# Editing a minibinder against a glyoxalase

We begin with an 85-residue minibinder that lays two helices against a glyoxalase from Ignavibacteriota. Everything here, structures and outcomes alike, comes from computation and may be mistaken.

The target: MKLTTGIGGTFIFSENPKELADWYTKMFGFNFEGGGSAFYQVFINLDQEDQSKKIDFHFAIMKGNESYKREVKEETDNMYGDQNYMLNIRTENIENLISHLTENGVVIIKTEDYDYGKFAWVRDPEGNRIELYQPLFPA

The starting binder: SNPFVLYYYRKIQRDAFKFRALKFALANKEVENPEKVEELIEEQYEVIKEIIALVKEADPSYSEEIEELEEELDEIYDEIMELLQ

Predicted structure:
Amino acid sequence: MKLTTGIGGTFIFSENPKELADWYTKMFGFNFEGGGSAFYQVFINLDQEDQSKKIDFHFAIMKGNESYKREVKEETDNMYGDQNYMLNIRTENIENLISHLTENGVVIIKTEDYDYGKFAWVRDPEGNRIELYQPLFPA
Amino acid sequence: SNPFVLYYYRKIQRDAFKFRALKFALANKEVENPEKVEELIEEQYEVIKEIIALVKEADPSYSEEIEELEEELDEIYDEIMELLQ
């Protein structure tokens, strides 16, 4: 018997959860439930061993206490090494996503294009590093 | 919905993500033979591109050749891991 069945979700602690949730909605098309000090969206995954079985993945933005305020580093730092965890957001068309983000004032830190997939990196308004990912799909 | 193509595209994405994670881990390490590491990273890209080209043919008769290339990727990964130790 397996000890676990997967990762059930991830949370970000935010100084301004409503404003941050609104930003994620505007930039990535998320659709949060909740309010006040906790905003969440459920994404659906498939079970690894029985792909007819759906399981929930919870993404949440929650009010942090003052001890969780994130320090903002200069953009010249190595993006790969300044956070313990990093959100990876999938897209079917990274060029369209990048265009949308830049039209809304988001700075694209770096891009990497490979035959197997495309990547870009940005920060949210609270300095959290985000990886954008277009995986290889069948035609 | 070709099962052969879907299976290998998913495997290719896992292979690529594994090497990407390794490249990320190497970004902040001093390694004894950095030119060899760069050579191995370039080699795995060429192998992955070859696998992609074969999978795009959508012909299961390429399965044996693809599996040999997947074994080559495993060998490259192991060699890089040895250079990290």

On the binder's first helix, Tyr9 rests against the target's Phe137, and Ala16 against Tyr116. Binder Arg20 lies along target Tyr116 and Phe119 and forms a salt bridge with Glu131. Farther along, binder Phe24 meets target Tyr80, and binder Asn28 hydrogen-bonds to target Asn78. The second helix brings Tyr45, Lys49 and Ile52 against a patch of the target made of Tyr114, Asp115, Tyr116 and Leu136.

Each variant is built on the best design so far and compared with it.

## A16W

Replacing the binder's Ala16 with tryptophan ranks worse. The alanine sits against Tyr116 in a target loop, and with tryptophan there the binder cannot be placed reliably. A methyl group has become a double ring, which probably finds too little room.

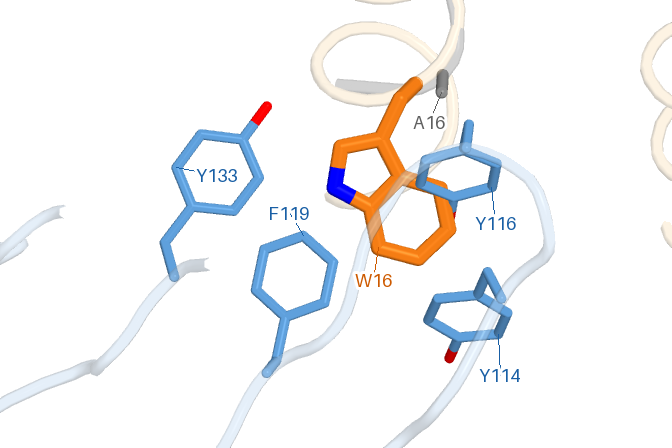
A16W laid onto the earlier design's pose, with the old side chain gray, the new one orange, and target residues Tyr114, Tyr116, Phe119 and Tyr133 blue. These views use one predicted model apiece and draw its polar contacts as dashes; only those that persist from model to model count as bonds in the text.

## N28R

N28R, on the first helix, is predicted to be harmful. The original asparagine hydrogen-bonds to the target's Asn78, while the arginine variant has no dependable docking position. A short, neutral amide may suit this loop better than a long, charged side chain.

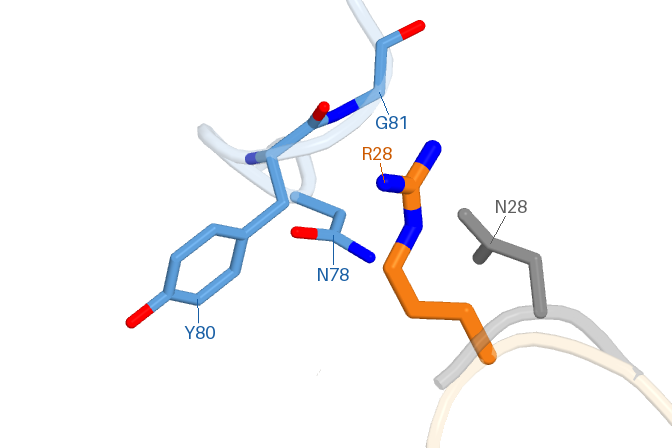
N28R laid onto the earlier design's pose, near target Asn78, Tyr80 and Gly81.

## A16L/I48L

Leucines at binder positions 16 and 48, one on each helix, give what is expected to be a weaker binder. Ala16 lies against target Tyr116 and Ile48 just grazes it; afterward, the binder's placement is uncertain. Crowding around that ring is plausible, but we cannot tell which replacement is responsible.

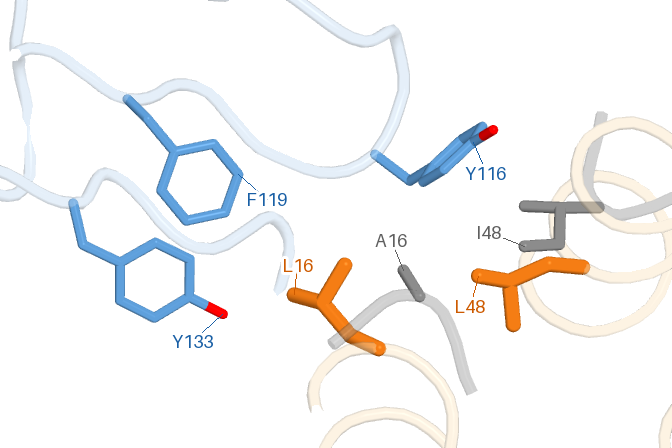
A16L/I48L with target Tyr116, Phe119 and Tyr133.

## F19H

With F19H, the design ranks far better. Phe19, on the binder's first helix, has no lasting contact with the target. Histidine there nestles against target Tyr114 and Tyr116 and hydrogen-bonds to Tyr116. Its ring offers both a flat face and polar nitrogens, which likely explains the good match with tyrosines.

Elsewhere, binder Val5 meets target Phe137, binder Lys23 meets target Tyr114, and binder Tyr45 gains a hydrogen bond to target Asp115. We carry F19H forward.

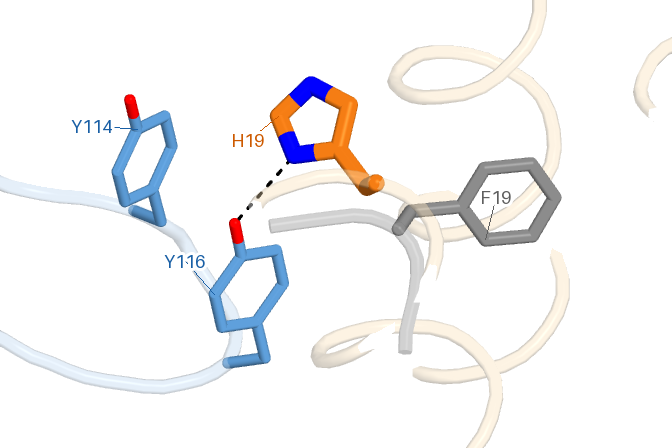
F19H beside target Tyr114 and Tyr116.

## A16R/R20I

The pair A16R/R20I is predicted to be very harmful. Binder Ala16 touches target Tyr116, and binder Arg20 lies on Tyr116 and Phe119 while bonding to Tyr80 and Glu131. With both replaced, no trustworthy arrangement emerges. Moving the arginine a turn along the helix does not appear to preserve its role, though added bulk at 16 and lost polar bonds at 20 could each be to blame.

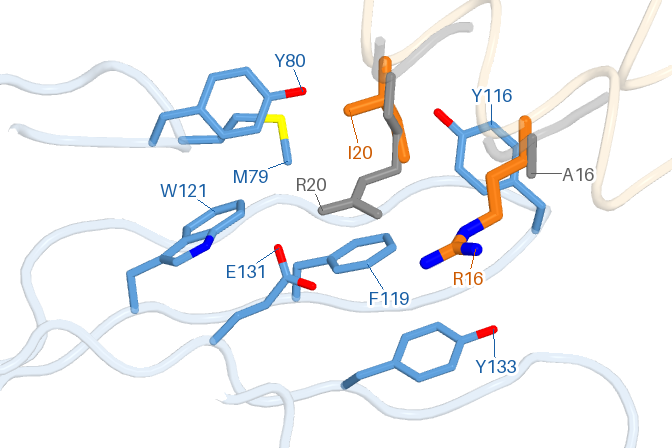
A16R/R20I among target residues including Tyr80, Tyr116, Phe119 and Glu131.

## Y45T

Y45T, on the second helix, ranks far worse. The binder's tyrosine leans on target Tyr114 and Tyr116 and hydrogen-bonds to Asp115, including its backbone. With threonine, the docking becomes unreliable. Threonine keeps a hydroxyl, so the likely loss is the ring, which supplies surface and holds the hydroxyl within reach of the target.

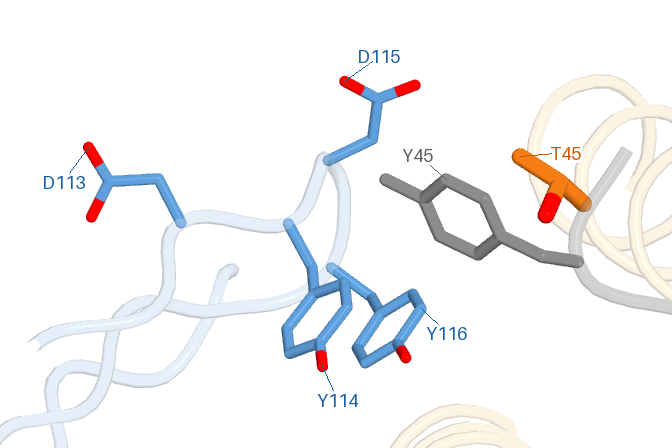
Y45T facing target Asp113, Tyr114, Asp115 and Tyr116.

## K23W/K56D

Together, K23W and K56D are expected to make a much weaker binder. Binder Lys23 lies along target Tyr114, and Lys56, on the second helix, brushes target Leu136 and Phe137. Neither new side chain holds a contact, the binder shifts, and its Val5 leaves target Phe137. Tryptophan may be too bulky, or aspartate too short and polar for those hydrophobic neighbors; the variant does not separate the two.

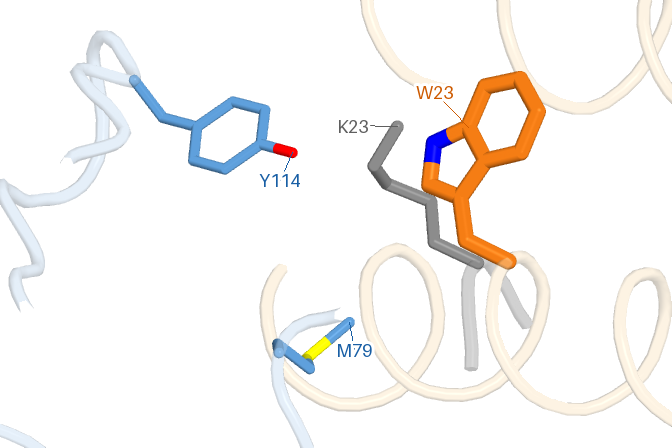
K23W near target Met79 and Tyr114.

## Q13E

Changing the binder's Gln13 to glutamate is predicted to be helpful. The glutamine has no persistent partner. Glutamate, almost the same shape, forms a salt bridge with target Arg90 and both rests against and hydrogen-bonds to Tyr133, each on a strand. The negative charge seems to be what this spot needs. Binder Arg20 also settles against target Tyr80. Q13E joins F19H in the best design so far.

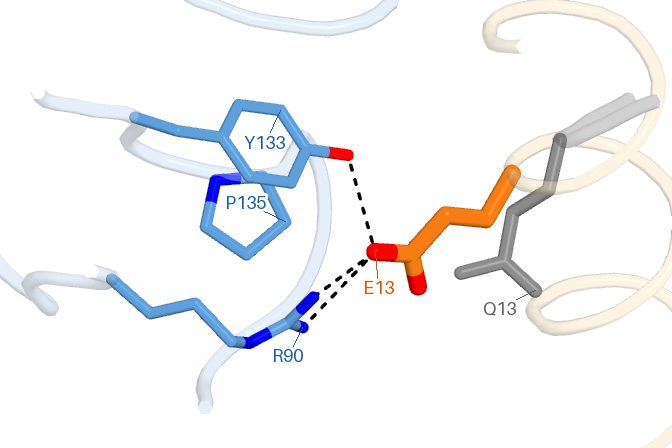
Q13E with target Arg90, Tyr133 and Pro135.

## Y9R

Y9R ranks about the same. Binder Tyr9 hydrogen-bonds to target Arg90 and touches Phe137, and arginine keeps only the Phe137 contact. Binder Glu13 loses its hold on target Arg90 and Tyr133, while binder Val5 reaches target Pro138 and binder Ile12 reaches Phe137 and Pro138. These gains and losses may cancel, and we keep the tyrosine.

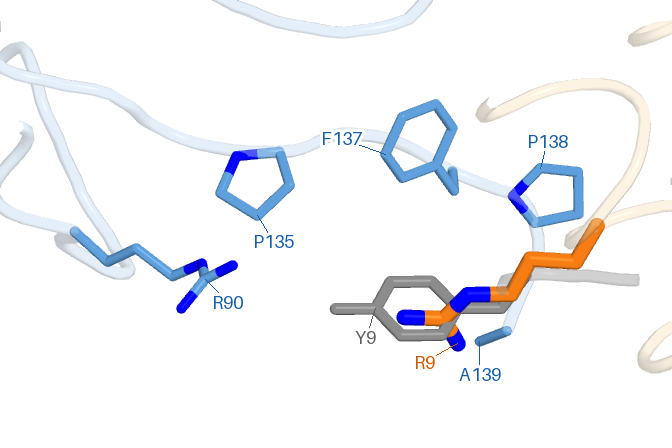
Y9R near target Arg90, Pro135, Phe137 and Pro138.

## A27K

A27K is predicted to be harmless, with no clear benefit. Binder Ala27 only skims target Asn78, whereas the longer lysine lies against it, and binder Val55 picks up target Phe137. The extra contact apparently adds little, and the best design so far is unchanged.

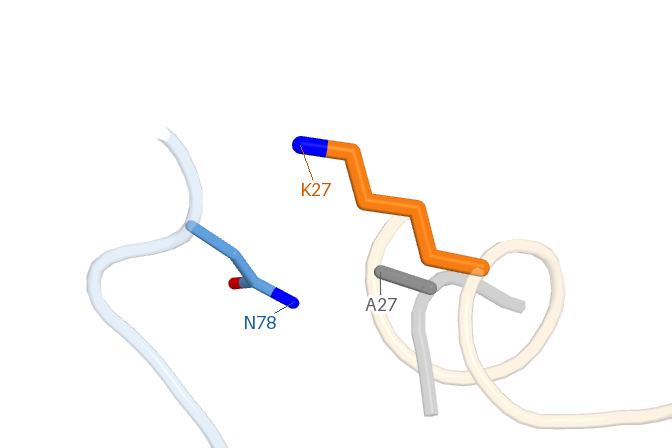
A27K next to target Asn78.

## A16L

On its own, A16L ranks far worse. Leucine still touches target Tyr116, as alanine does, but binder His19 loses its hydrogen bond to that residue and its contact with Tyr114. Binder Arg20 also stops resting on target Tyr80. New links from binder Lys23 to target Tyr114 and from binder Phe24 to target Asn78 do not make up for this. The larger side chain probably disturbs the close fit around Tyr116, consistent with every enlargement at position 16.

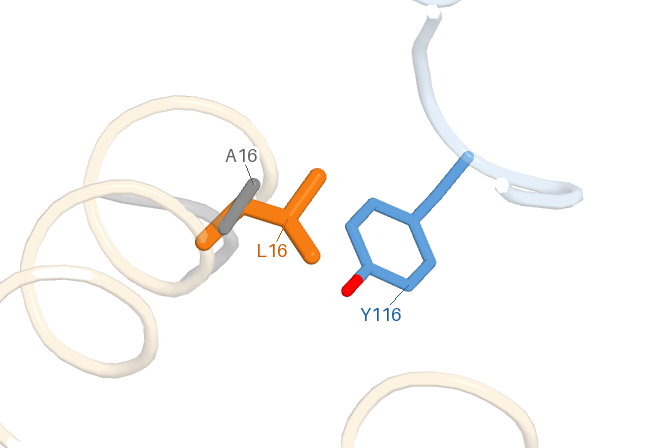
A16L against target Tyr116.

## Y9R/A27K

Combining Y9R with A27K is expected to give a weaker binder, although each alone makes little difference. Binder Arg9 keeps the tyrosine's contact with target Phe137 but not its hydrogen bond to Arg90. Binder Lys27 goes beyond alanine's light touch, resting on target Asn78 and hydrogen-bonding to the backbone of Asp77, though it nears the positive Lys110.

The binder's Val5, Ile12 and Glu13 gain contacts around target Phe137 and Pro138, while its Ile52 loses Leu136. Repulsion or that lost contact could matter, but the contacts do not settle the cause.

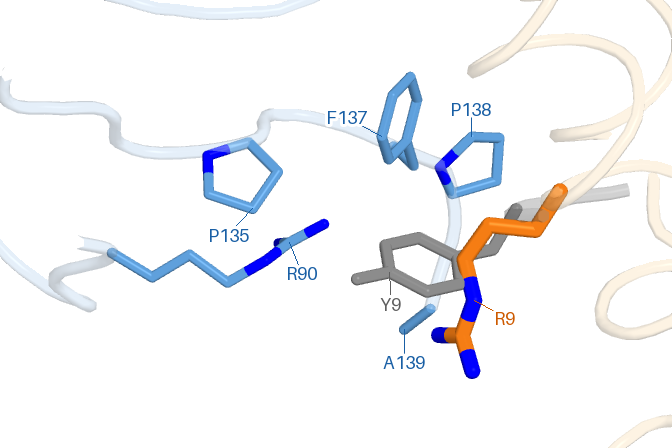
Y9R in the double variant, near target Arg90, Phe137 and Pro138.

## L6Q

L6Q leaves the ranking essentially unchanged. Neither leucine nor glutamine engages the target steadily from this early position in the first helix, which probably explains the tolerance. Binder Lys56 gains contact with target Phe137, to no evident benefit, and Leu6 stays.

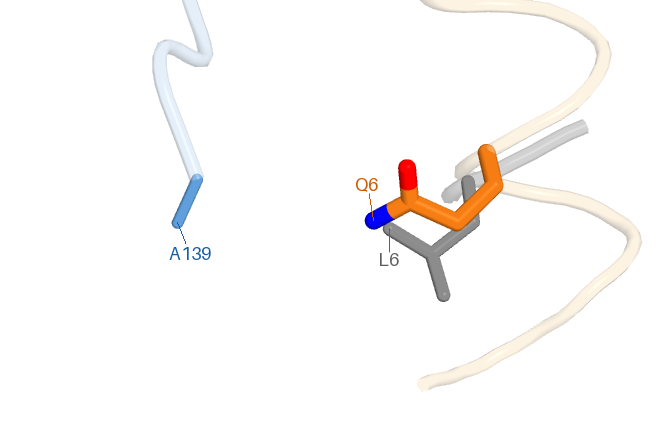
L6Q with target Ala139.

## R20Y/A27K

R20Y with A27K is predicted to be strongly harmful. Here the binder's Arg20 lies among target Tyr80, Tyr116, Phe119 and Trp121, hydrogen-bonds to Tyr80, and forms salt bridges with Glu112 and Glu131. Tyrosine touches Met79, Phe119 and Trp121 and hydrogen-bonds to Glu131, but cannot form salt bridges.

Binder Lys27 trades alanine's slight contact with target Asn78 for a place near the like-charged Lys110. Binder Phe24 and Lys56 gain target Met79 and Phe137, respectively. Since A27K alone is neutral, losing the arginine is the likelier cause, though the pair may interact.

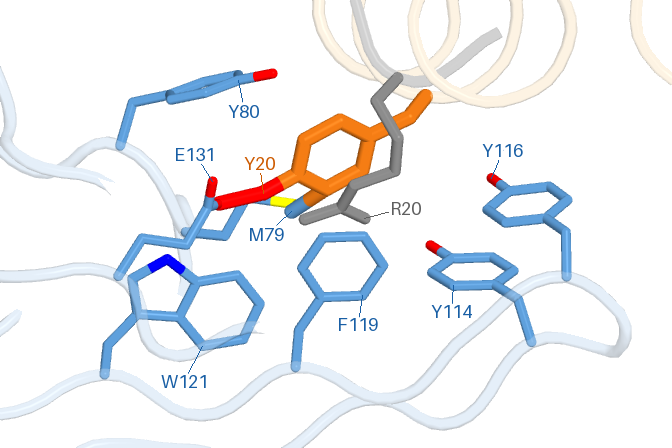
R20Y among target residues including Met79, Phe119, Trp121 and Glu131.

## L22G/A27K

The design with L22G/A27K ranks better. Binder position 22 has no stable target contact as either leucine or glycine. At 27, where alanine hardly reaches target Asn78, lysine now forms a salt bridge with Asp77 and hydrogen-bonds to its backbone, despite the nearby Lys110. Binder Arg20 no longer leans on target Tyr80.

Glycine may let the helix adjust so that the lysine finds its partner. That is a guess, since L22G is not tested alone, and the credit belongs to the pair. We carry both forward.

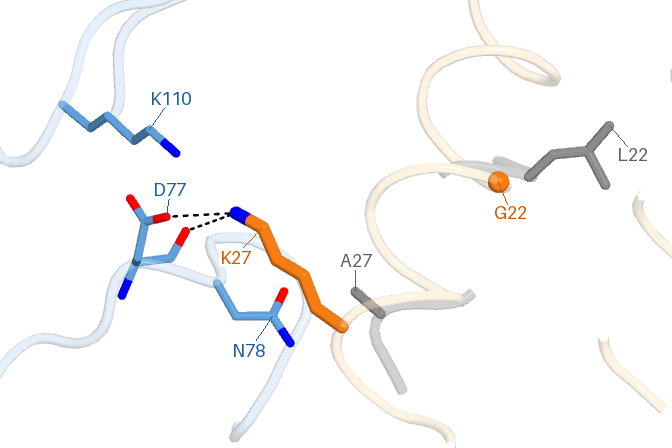
L22G/A27K with target Asp77, Asn78 and Lys110.

## R20L/K49H

We expect a far weaker binder from R20L/K49H. Leucine at binder position 20 retains the arginine's contacts with target Tyr116 and Phe119 and adds Met79 and Tyr114, but gives up the Tyr80 hydrogen bond and the Glu131 salt bridge. On the second helix, Lys49 rests against target Asp115, and histidine hydrogen-bonds to it instead. Binder Phe17 and Phe24 gain target Tyr133 and Asn78, respectively.

Extra hydrophobic contact seems a poor substitute for arginine's polar bonds, although K49H may share the blame.

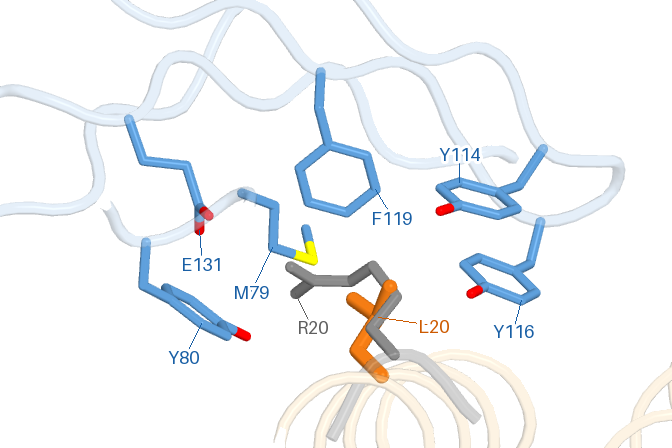
R20L among target residues including Met79, Tyr114, Tyr116, Phe119 and Glu131.

## L6Q/K23L

L6Q/K23L is predicted to be harmless. Binder position 6 again has no steady partner, and Leu23 lies against target Tyr114 just as Lys23 does. This suggests that the contact relies on lysine's hydrocarbon stem more than its charge. With no gain, neither replacement is kept.

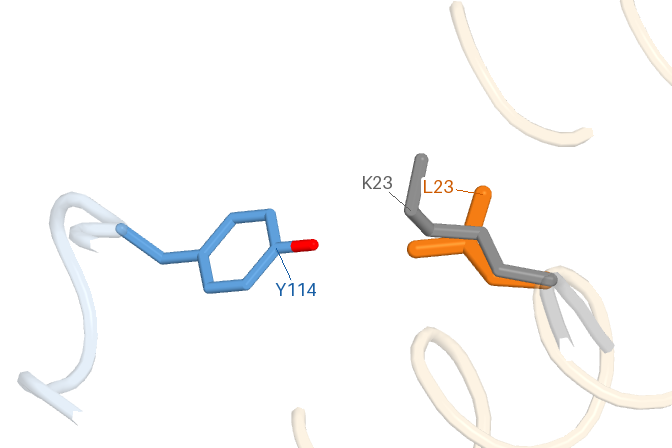
K23L beside target Tyr114.

## Y9R/F17M

Y9R/F17M ranks about level with the best design so far. Binder Tyr9 here touches target Leu136 and Phe137, and arginine retains only Phe137. Binder position 17 has no regular contact as phenylalanine or methionine, and binder Glu13 stops resting against target Tyr133. These small losses seem to be tolerated, but we keep neither replacement.

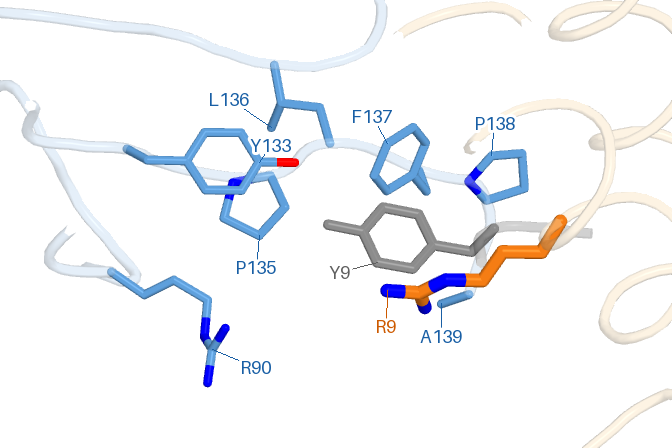
Y9R near target residues including Arg90, Tyr133, Leu136 and Phe137.

## The resulting design

The best design overall carries Q13E/F19H/L22G/A27K. It ranks far better than the start, and its interface is predicted with confidence.

Its sequence: SNPFVLYYYRKIERDAFKHRAGKFALKNKEVENPEKVEELIEEQYEVIKEIIALVKEADPSYSEEIEELEEELDEIYDEIMELLQ

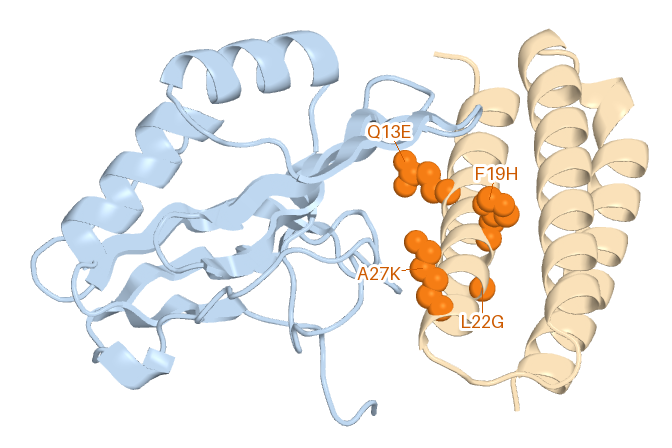
The whole final complex, with the target pale blue, the binder pale orange, and side chains that differ from the start as orange spheres.

## What this target wants from a binder

The predictions favor a close fit around the target's Tyr114, Asp115 and Tyr116. On the binder, that means a small alanine at 16, a polar histidine ring at 19 and a tyrosine at 45, with Lys49 and Ile52 alongside. Lysine or leucine at 23 can lie against target Tyr114.

Around that center, they favor matched charges: binder Glu13 for target Arg90, Arg20 for Glu131, and Lys27 for Asp77, the last helping only in company with Gly22. At the edges, binder Asn28 hydrogen-bonds to target Asn78, Phe24 covers Tyr80, and Tyr9 and Lys56 meet the Leu136 and Phe137 loop. Binder positions 6 and 17 tolerate the replacements tried.

The predictions argue against enlarging position 16, shrinking Tyr45 to threonine, putting arginine at 28, and the K23W/K56D pair. Every variant lacking Arg20 also ranks far worse, though each has a second replacement. More contact alone is not enough here: the favored side chains fit the available space and bring a polar group to a matching partner.